Interviewer: The target is an HPr family phosphocarrier protein from Eubacteriales: MLEFKVLLNMIEDAKKFVSIASKYNMDIIARNPKSIYEVDASSIMGMFSLDLSDPIIITTNNDELGRKFKTEVKKYIVH

The starting binder is an antibody Fv: VH: QVQLVQSGAEMKKPGSSVKVSCKASGGTFSSLEADWVRQAPGQGLEWMGGIALVSGLTKYAEKFQGRLTITADRATNTAYMELSSLRFEDTAIYYCARKFISNNRYDDTWYWGQGTLVTVSS VL: DIVMTQSPLSLPVTPGEPASISCRSNQSLLNNHGMLLLNWYLQRPGQSPQVLIYFASERAPGVPDRFSGSGSGTDFTLKISRVEAEDVGVYYCMQQLNYTYTFGPGTKVDIK

Backbone model:
Amino acid sequence: MLEFKVLLNMIEDAKKFVSIASKYNMDIIARNPKSIYEVDASSIMGMFSLDLSDPIIITTNNDELGRKFKTEVKKYIVH
Amino acid sequence: QVQLVQSGAEMKKPGSSVKVSCKASGGTFSSLEADWVRQAPGQGLEWMGGIALVSGLTKYAEKFQGRLTITADRATNTAYMELSSLRFEDTAIYYCARKFISNNRYDDTWYWGQGTLVTVSS
Amino acid sequence: DIVMTQSPLSLPVTPGEPASISCRSNQSLLNNHGMLLLNWYLQRPGQSPQVLIYFASERAPGVPDRFSGSGSGTDFTLKISRVEAEDVGVYYCMQQLNYTYTFGPGTKVDIK
Repeated sequence: MLEFKVLLNMIEDAKKFVSIASKYNMDIIARNPKSIYEVDASSIMGMFSLDLSDPIIITTNNDELGRKFKTEVKKYIVH
Repeated sequence: QVQLVQSGAEMKKPGSSVKVSCKASGGTFSSLEADWVRQAPGQGLEWMGGIALVSGLTKYAEKFQGRLTITADRATNTAYMELSSLRFEDTAIYYCARKFISNNRYDDTWYWGQGTLVTVSS
Repeated sequence: DIVMTQSPLSLPVTPGEPASISCRSNQSLLNNHGMLLLNWYLQRPGQSPQVLIYFASERAPGVPDRFSGSGSGTDFTLKISRVEAEDVGVYYCMQQLNYTYTFGPGTKVDIK
């Protein structure tokens, strides 16, 4: 599994991120740290239920597609 | 379409434990979250706790802390709850409620199992 | 801890007439992005609960448009514009703020 953090604190960044995630045929999961609440990153309603003011954790279930996705969203990635 | 099937009804004595299973079938969607909600006879819904299946984090309602354990087996797509030190007031229907990755980008809802009746009596 | 209340706890209705159910929380359910983290469920007799409304006002797929939700911070309302016999059951609000869940006590809707 590929895992990285993103910051989507601007509404348009979150919308763009969801749009990009929706293009990939794999599971892309988003969560706040320490939360049991995990959401489908391609779900606009799910993503906006998270606290997006802080970095969120992204997990993918496909390493090849996950690397492509990570490159496409690299401007949102934080460490 | 995802279907959730829970294990069958249980008759238990006070002081014992019960383990209820919740198996998902009918799709290849990854499980996100599994929660347990109970309903005593004539009473409302009560969230007991849940597990995040990717991270493995668990949360429990305060009243069940110390008696409730929630686990999952990702290989069989099955979630479990185990409630120990059973009391008469633990007689209830126990529902699993689970979230999955879906094909609907606006869908963010629980799918519910059929419920499992647990009766605690002498 | 978030405490949820509902009123009325019992609501006898006449088919064809409107119905209204209130839900209140002791804390705001508004998150940092303007989402109200309050859902409505219906449990029909002998059935598992089903979602009607999420995020206070968004109807779940397949839910008839006679159901509508509204609210602000701590006060929420579910309305049925014209009650039908199939709407009998117990209606629960549920909060999902702070990564936990709390149900309200329920409102039992019955035909008079």

Where do they meet?

Designer: VH faces target D27, I29 and the stretch from K34 to D40, while VL mainly covers M45 to S53. Numbering is sequential along each chain, and binder residues carry VH or VL. Every structure and outcome here is a computed prediction, plausible but never measured.

Interviewer: Do VH D35->T, L57->T and R105->I help or hurt?

Designer: Neither, by prediction, so the starting design remains the current lead. VH I105 rests against target I44 but gives up the arginine's hydrogen bonds to S22 and I44. VH T57 reaches S35 as well as K34, and VH T35 has no lasting contact. The gains may offset the losses.

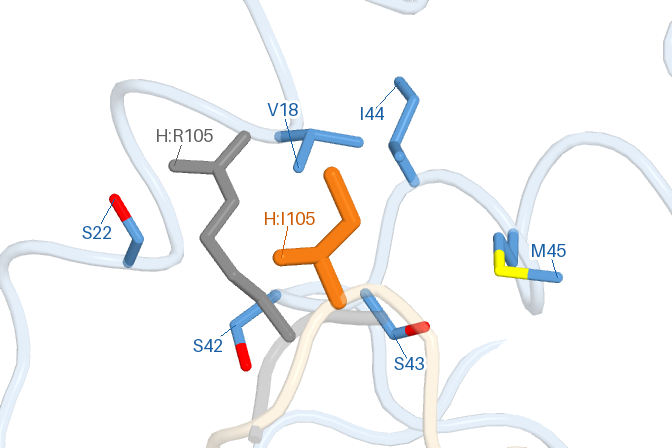
VH R105->I near target S22 and I44, with the old side chain gray, the new one orange and target residues blue. Throughout, dashed lines are the polar contacts of just the one model drawn; the text counts only contacts that most of the models share.

Interviewer: How would you categorise VH E33->W with K99->L?

Designer: As strongly affinity-reducing in the model. VH E33 only grazes target I36, Y37 and E38, and VH K99 has no steady partner. Tryptophan may crowd that loop, but the candidate cannot be placed reliably, so the cause is uncertain.

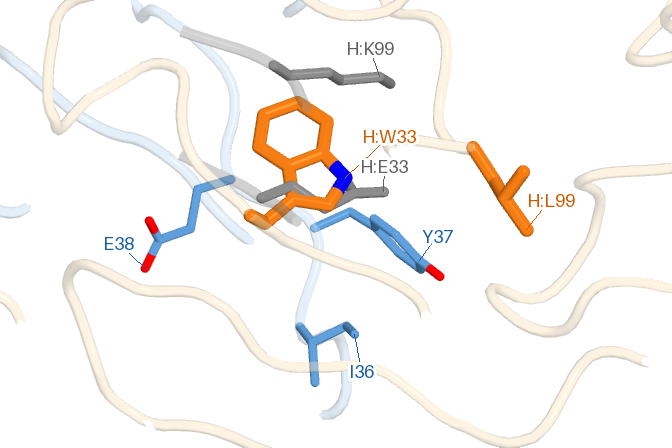
VH E33->W and K99->L with target I36, Y37 and E38.

Interviewer: Is binding lower or higher after VH V54->M with VL H33->T and L37->T?

Designer: Predicted binding is lower. VH M54 reaches target M1 and T59 but loses the backbone hydrogen bond to E38. VL T33 bonds to the backbone of F48 instead of L52 and S53, and VL T37 lets go of S49. Any of these could contribute.

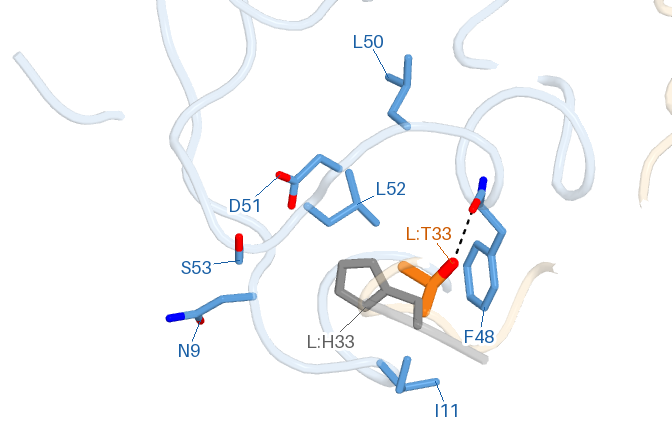
VL H33->T near target F48, L52 and S53.

Interviewer: Do VH V54->S and T109->L with VL H33->N give stronger binding than the current lead?

Designer: Yes, stronger binding is predicted, and all three carry forward. In CDR-L1, VL N33 hydrogen-bonds to the target backbone at F48 and L50, rather than L52 and S53, and nestles against F48 and L52. An amide suits exposed backbone, which may outweigh VH's lost bonds to E38. VH S54 makes only faint contact and VH L109 nothing steady, though neither can be ruled out.

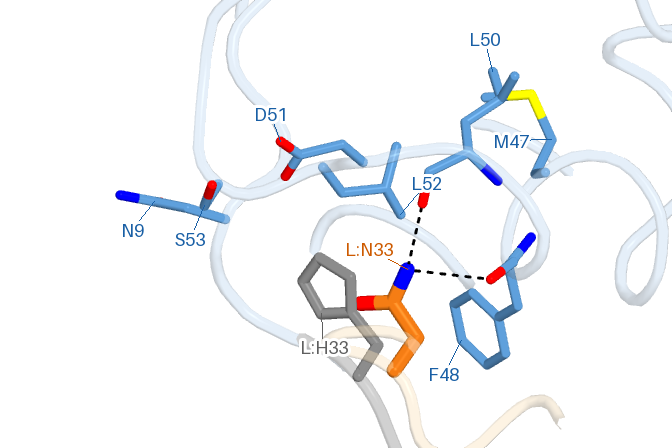
VL H33->N near target F48, L50 and L52.

Interviewer: Does VH D107->N with VL N32->M and F55->L help or hurt?

Designer: It hurts in the model. VH N107 trades a hydrogen bond to target S43 for contact with D40, and VL M32 settles against S53. VL L55 keeps M45 but misses S49, suggesting that the aromatic ring spans this helical patch better.

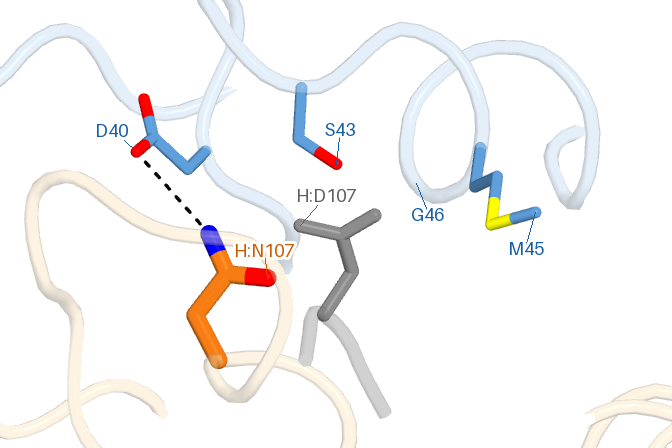
VH D107->N near target D40 and S43.

Interviewer: Which category fits VH L32->V with VL L37->N?

Designer: Affinity-reducing, as computed. VH L32 lies across target I29, E38 and V39, and the shorter valine misses V39. VL N37 only brushes S49, where leucine sits firmly. Both mutations seem to thin the packing.

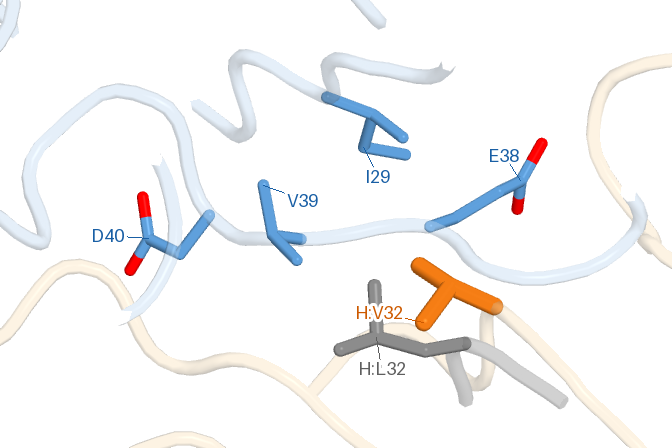
VH L32->V beside target I29, E38 and V39.

Interviewer: Is binding lower or higher after VH S54->R with VL F55->L?

Designer: Much lower, the model predicts. VH R54 skims target D27 without forming a salt bridge, replacing serine's light touch on M1, I29 and E38. VL L55 again loses S49, and VH S55 leaves R31. The long arginine may fit poorly here, but its effect is not isolated.

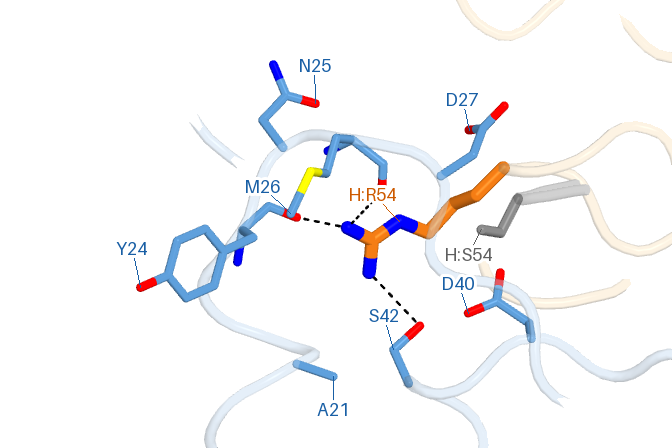
VH S54->R near target M26, D27 and D40, with the old binder laid onto the new pose.

Interviewer: Does VH L53->E with VL Y99->K strengthen binding?

Designer: No, predicted binding weakens. VH E53 grazes target E38 as leucine does, and VL K99 keeps tyrosine's contacts with target N32 and S35. The contacts explain little, although an acid near E38 could be repelled.

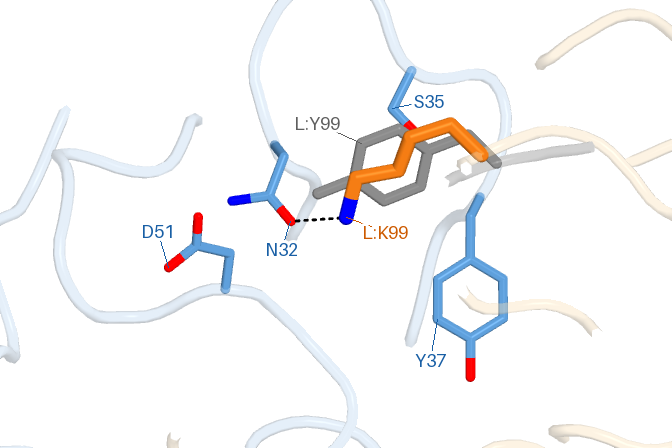
VL Y99->K near target N32, S35 and Y37.

Interviewer: Do VH S55->L and L57->F help or hurt?

Designer: They are expected to hurt badly. In the current lead, these CDR-H2 positions rest on target R31 and K34, respectively. The candidate has no dependable bound structure, so crowding by the larger pair is only a guess.

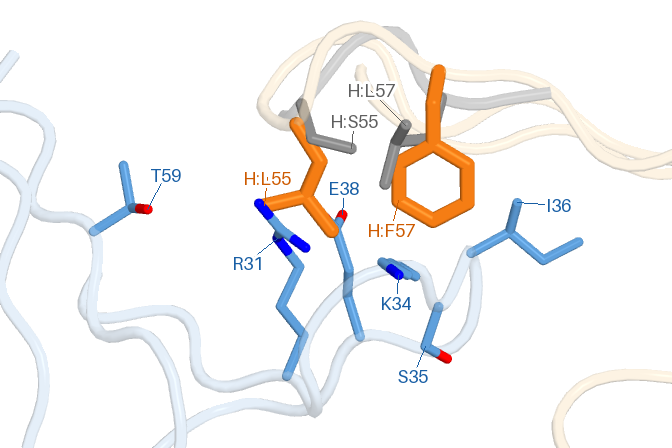
VH S55->L and L57->F near target R31 and K34, with the candidate laid onto the earlier pose.

Interviewer: How would you classify VH A52->R and S102->Y with VL N33->E?

Designer: As sharply affinity-reducing, by prediction. No trustworthy arrangement emerges, leaving only the old contacts as clues. VH A52 sits against target I36 and E38, probably with little room for arginine, while VH S102 brushes D40. Glutamate also cannot donate hydrogen bonds to backbone as the VL N33 amide can.

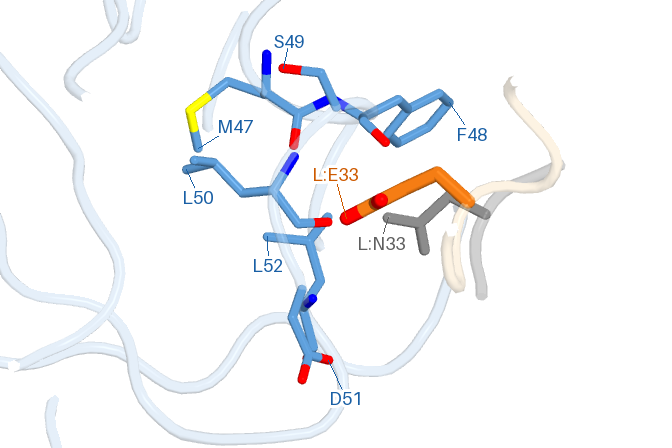
VL N33->E near target F48, L50 and D51, with the candidate laid onto the earlier pose.

Interviewer: Is binding lower or higher after VH T58->Y with VL N32->Q and L37->M?

Designer: Neither; modelled binding is essentially the same, and the current lead stays. VL Q32 gains a hydrogen bond to target D51, VL M37 preserves the S49 contact, and VH Y58 still only skims I36. A new surface bond may barely repay the cost of displacing water.

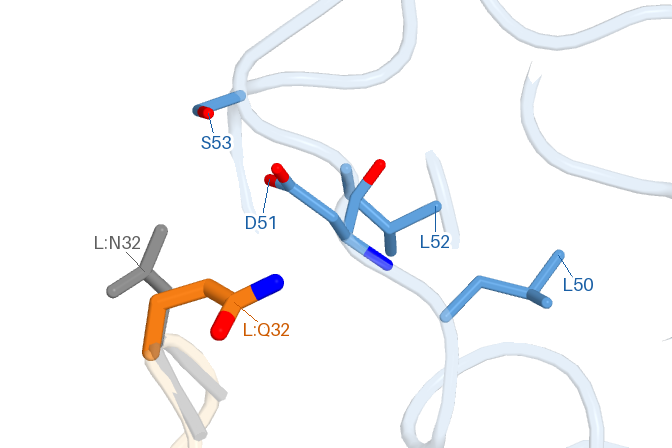
VL N32->Q near target D51 and S53.

Interviewer: Does VH L32->Y with VL F55->G bring stronger binding?

Designer: No, computed binding weakens greatly. VH Y32 retains target I29, E38 and V39, whereas VL G55 loses S49 and most of its hold on M45. VL E58 also comes off M45. Uncovering that hydrophobic side chain is a plausible cause, though tyrosine's bulk may matter too.

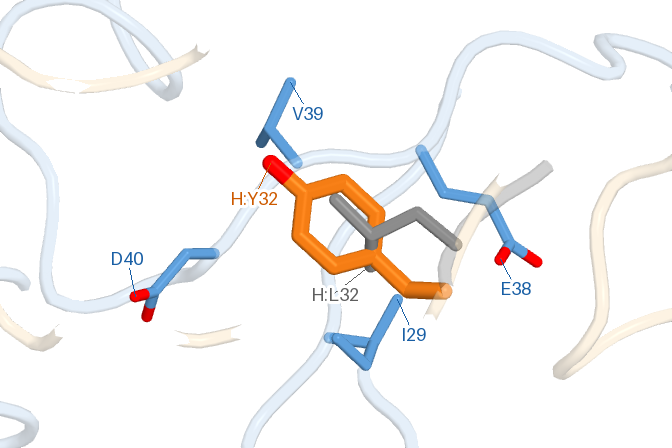
VH L32->Y beside target I29, E38 and V39.

Interviewer: Do VH E33->T and Y106->K help or hurt?

Designer: They help in the prediction, and both join the current lead. VH T33 stays lightly against target I36 and E38, and VH K106 gains a backbone hydrogen bond to S43 where tyrosine has no steady contact. VH K99 now bonds to the E38 backbone, and VH R105 forms salt bridges with D27 and D40. Removing an acid and adding a base probably suits this acidic face.

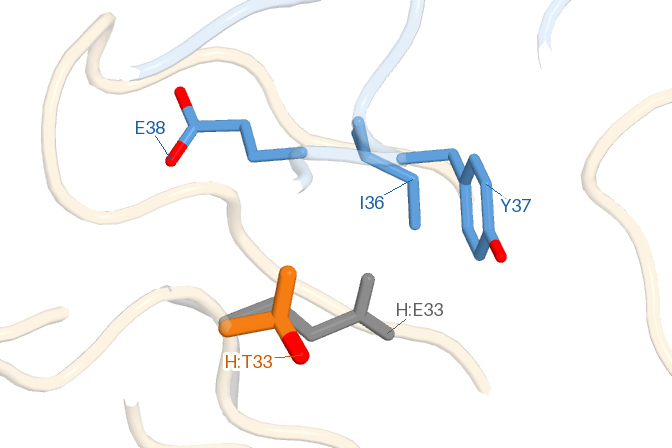
VH E33->T near target I36, Y37 and E38.

Interviewer: Where do you place VH A52->G with VL Y99->E?

Designer: Among the predicted affinity-enhancing candidates, so both mutations are kept. In CDR-L3, VL E99 exchanges a hydrogen bond with target N32 for bonds to S35 and the I36 backbone. VH G52 touches I36 and E38 less, while VH L53 and S55 regain bonds to E38. Glycine may let that loop settle.

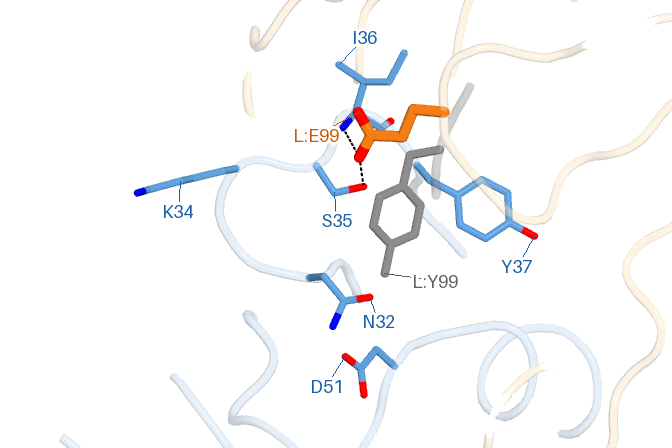
VL Y99->E near target N32, S35 and I36.

Interviewer: Is binding lower or higher after VH L32->F, S55->W and T58->V?

Designer: Lower, as modelled. VH W55 spreads onto target I29, I57, I58 and T59 and bonds to E3, but sacrifices serine's side-chain bond to E38. VH F32 loses V39, and VH V58 still just grazes I36. The broader contact apparently fails to repay those specific losses.

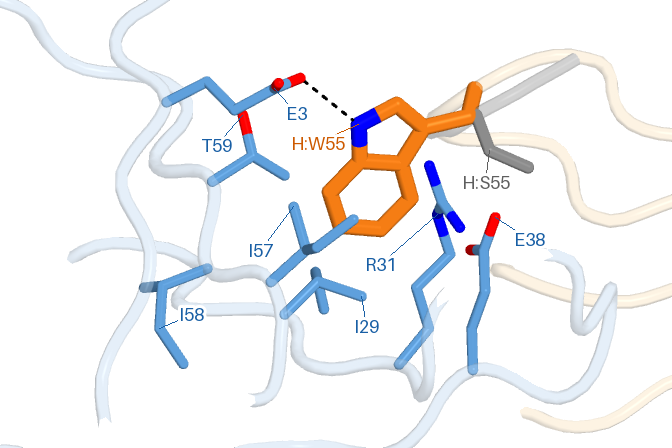
VH S55->W among target E3, R31, E38 and T59.

Interviewer: Do VH N103->K and W110->E with VL E58->I give stronger binding than the current lead?

Designer: Yes, predicted binding strengthens, and all three are adopted. In CDR-H3, VH K103 forms a salt bridge with target D27, where asparagine has no stable partner. VL I58 keeps the M45 contact, plausibly as a better hydrophobic match. VH position 110 makes no steady contact either way. Some backbone bonds disappear elsewhere, and the credit cannot be divided.

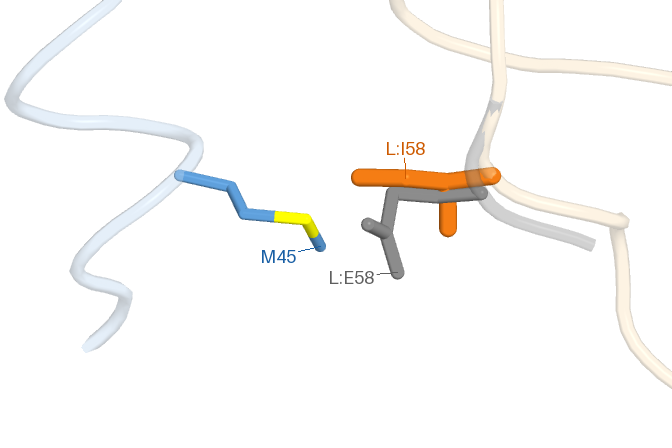
VL E58->I beside target M45.

Interviewer: Do VH S30->G and I101->T with VL M35->I help or hurt?

Designer: Neither in the model, so they are not retained. VH G30 bonds to target D27 through its backbone, VH T101 adds a bond to D27, and VL I35 adds contact with S49. VL meanwhile loses contacts with L52 and Y37, perhaps cancelling the gains.

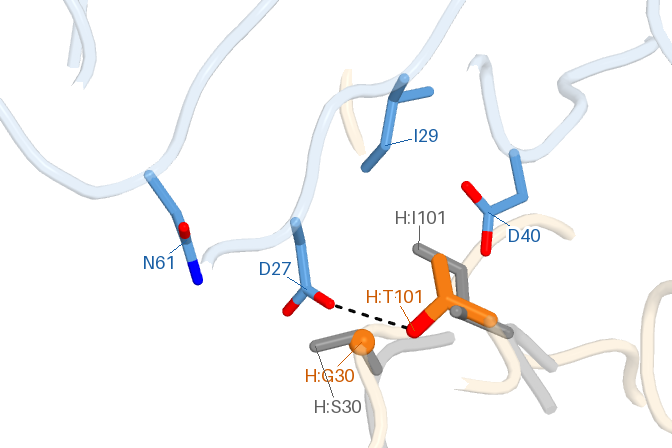
VH I101->T and S30->G near target D27 and D40.

Interviewer: How would you categorise VH L32->N with VL M35->F and Y101->V?

Designer: As heavily affinity-reducing in the prediction. VH N32 loses target I29 and V39, VL F35 loses M45, and VL V101 scarcely reaches Y37. New hydrogen bonds appear elsewhere but seem unable to replace that hydrophobic packing.

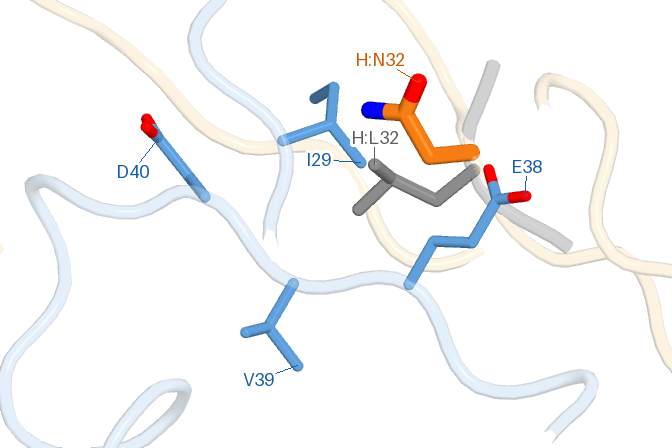
VH L32->N beside target I29, E38 and V39.

Interviewer: Which design is best overall?

Designer: The one carrying VH E33->T, A52->G, V54->S, N103->K, Y106->K, T109->L and W110->E, with VL H33->N, E58->I and Y99->E. It is predicted to bind far better than the start, with a confidently modelled interface.

Its sequence is: VH: QVQLVQSGAEMKKPGSSVKVSCKASGGTFSSLTADWVRQAPGQGLEWMGGIGLSSGLTKYAEKFQGRLTITADRATNTAYMELSSLRFEDTAIYYCARKFISKNRKDDLEYWGQGTLVTVSS VL: DIVMTQSPLSLPVTPGEPASISCRSNQSLLNNNGMLLLNWYLQRPGQSPQVLIYFASIRAPGVPDRFSGSGSGTDFTLKISRVEAEDVGVYYCMQQLNETYTFGPGTKVDIK

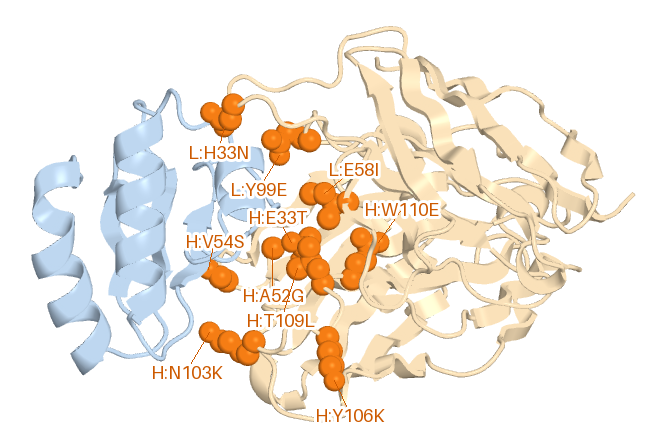
The whole final complex, with the target pale blue, the binder pale orange and side chains that differ from the start as orange spheres.

Interviewer: What does this target want from a binder?

Designer: The mutations come in groups, so preferences at single positions are inferences. Facing acidic target D27, E38 and D40, the predictions favor lysine at VH 103, a small neutral residue at VH 33, and compact residues at VH 52, 54 and 55, with VH S55 bonding to E38.

They favor hydrophobic packing from VH L32 on I29 and V39, from VL M35, F55 and I58 around M45, from leucine or methionine at VL 37 on S49, and from VL Y101 on Y37. For hydrogen bonding, they favor VL N33 at the F48 and L50 backbone and VL E99 along the loop from S35 to Y37.

They disfavor candidates that put bulky residues at VH 52, 54 or 55, replace VH L32, remove the VL F55 ring, or place a small polar residue at VL 37. Extra contacts alone do not ensure better predicted binding.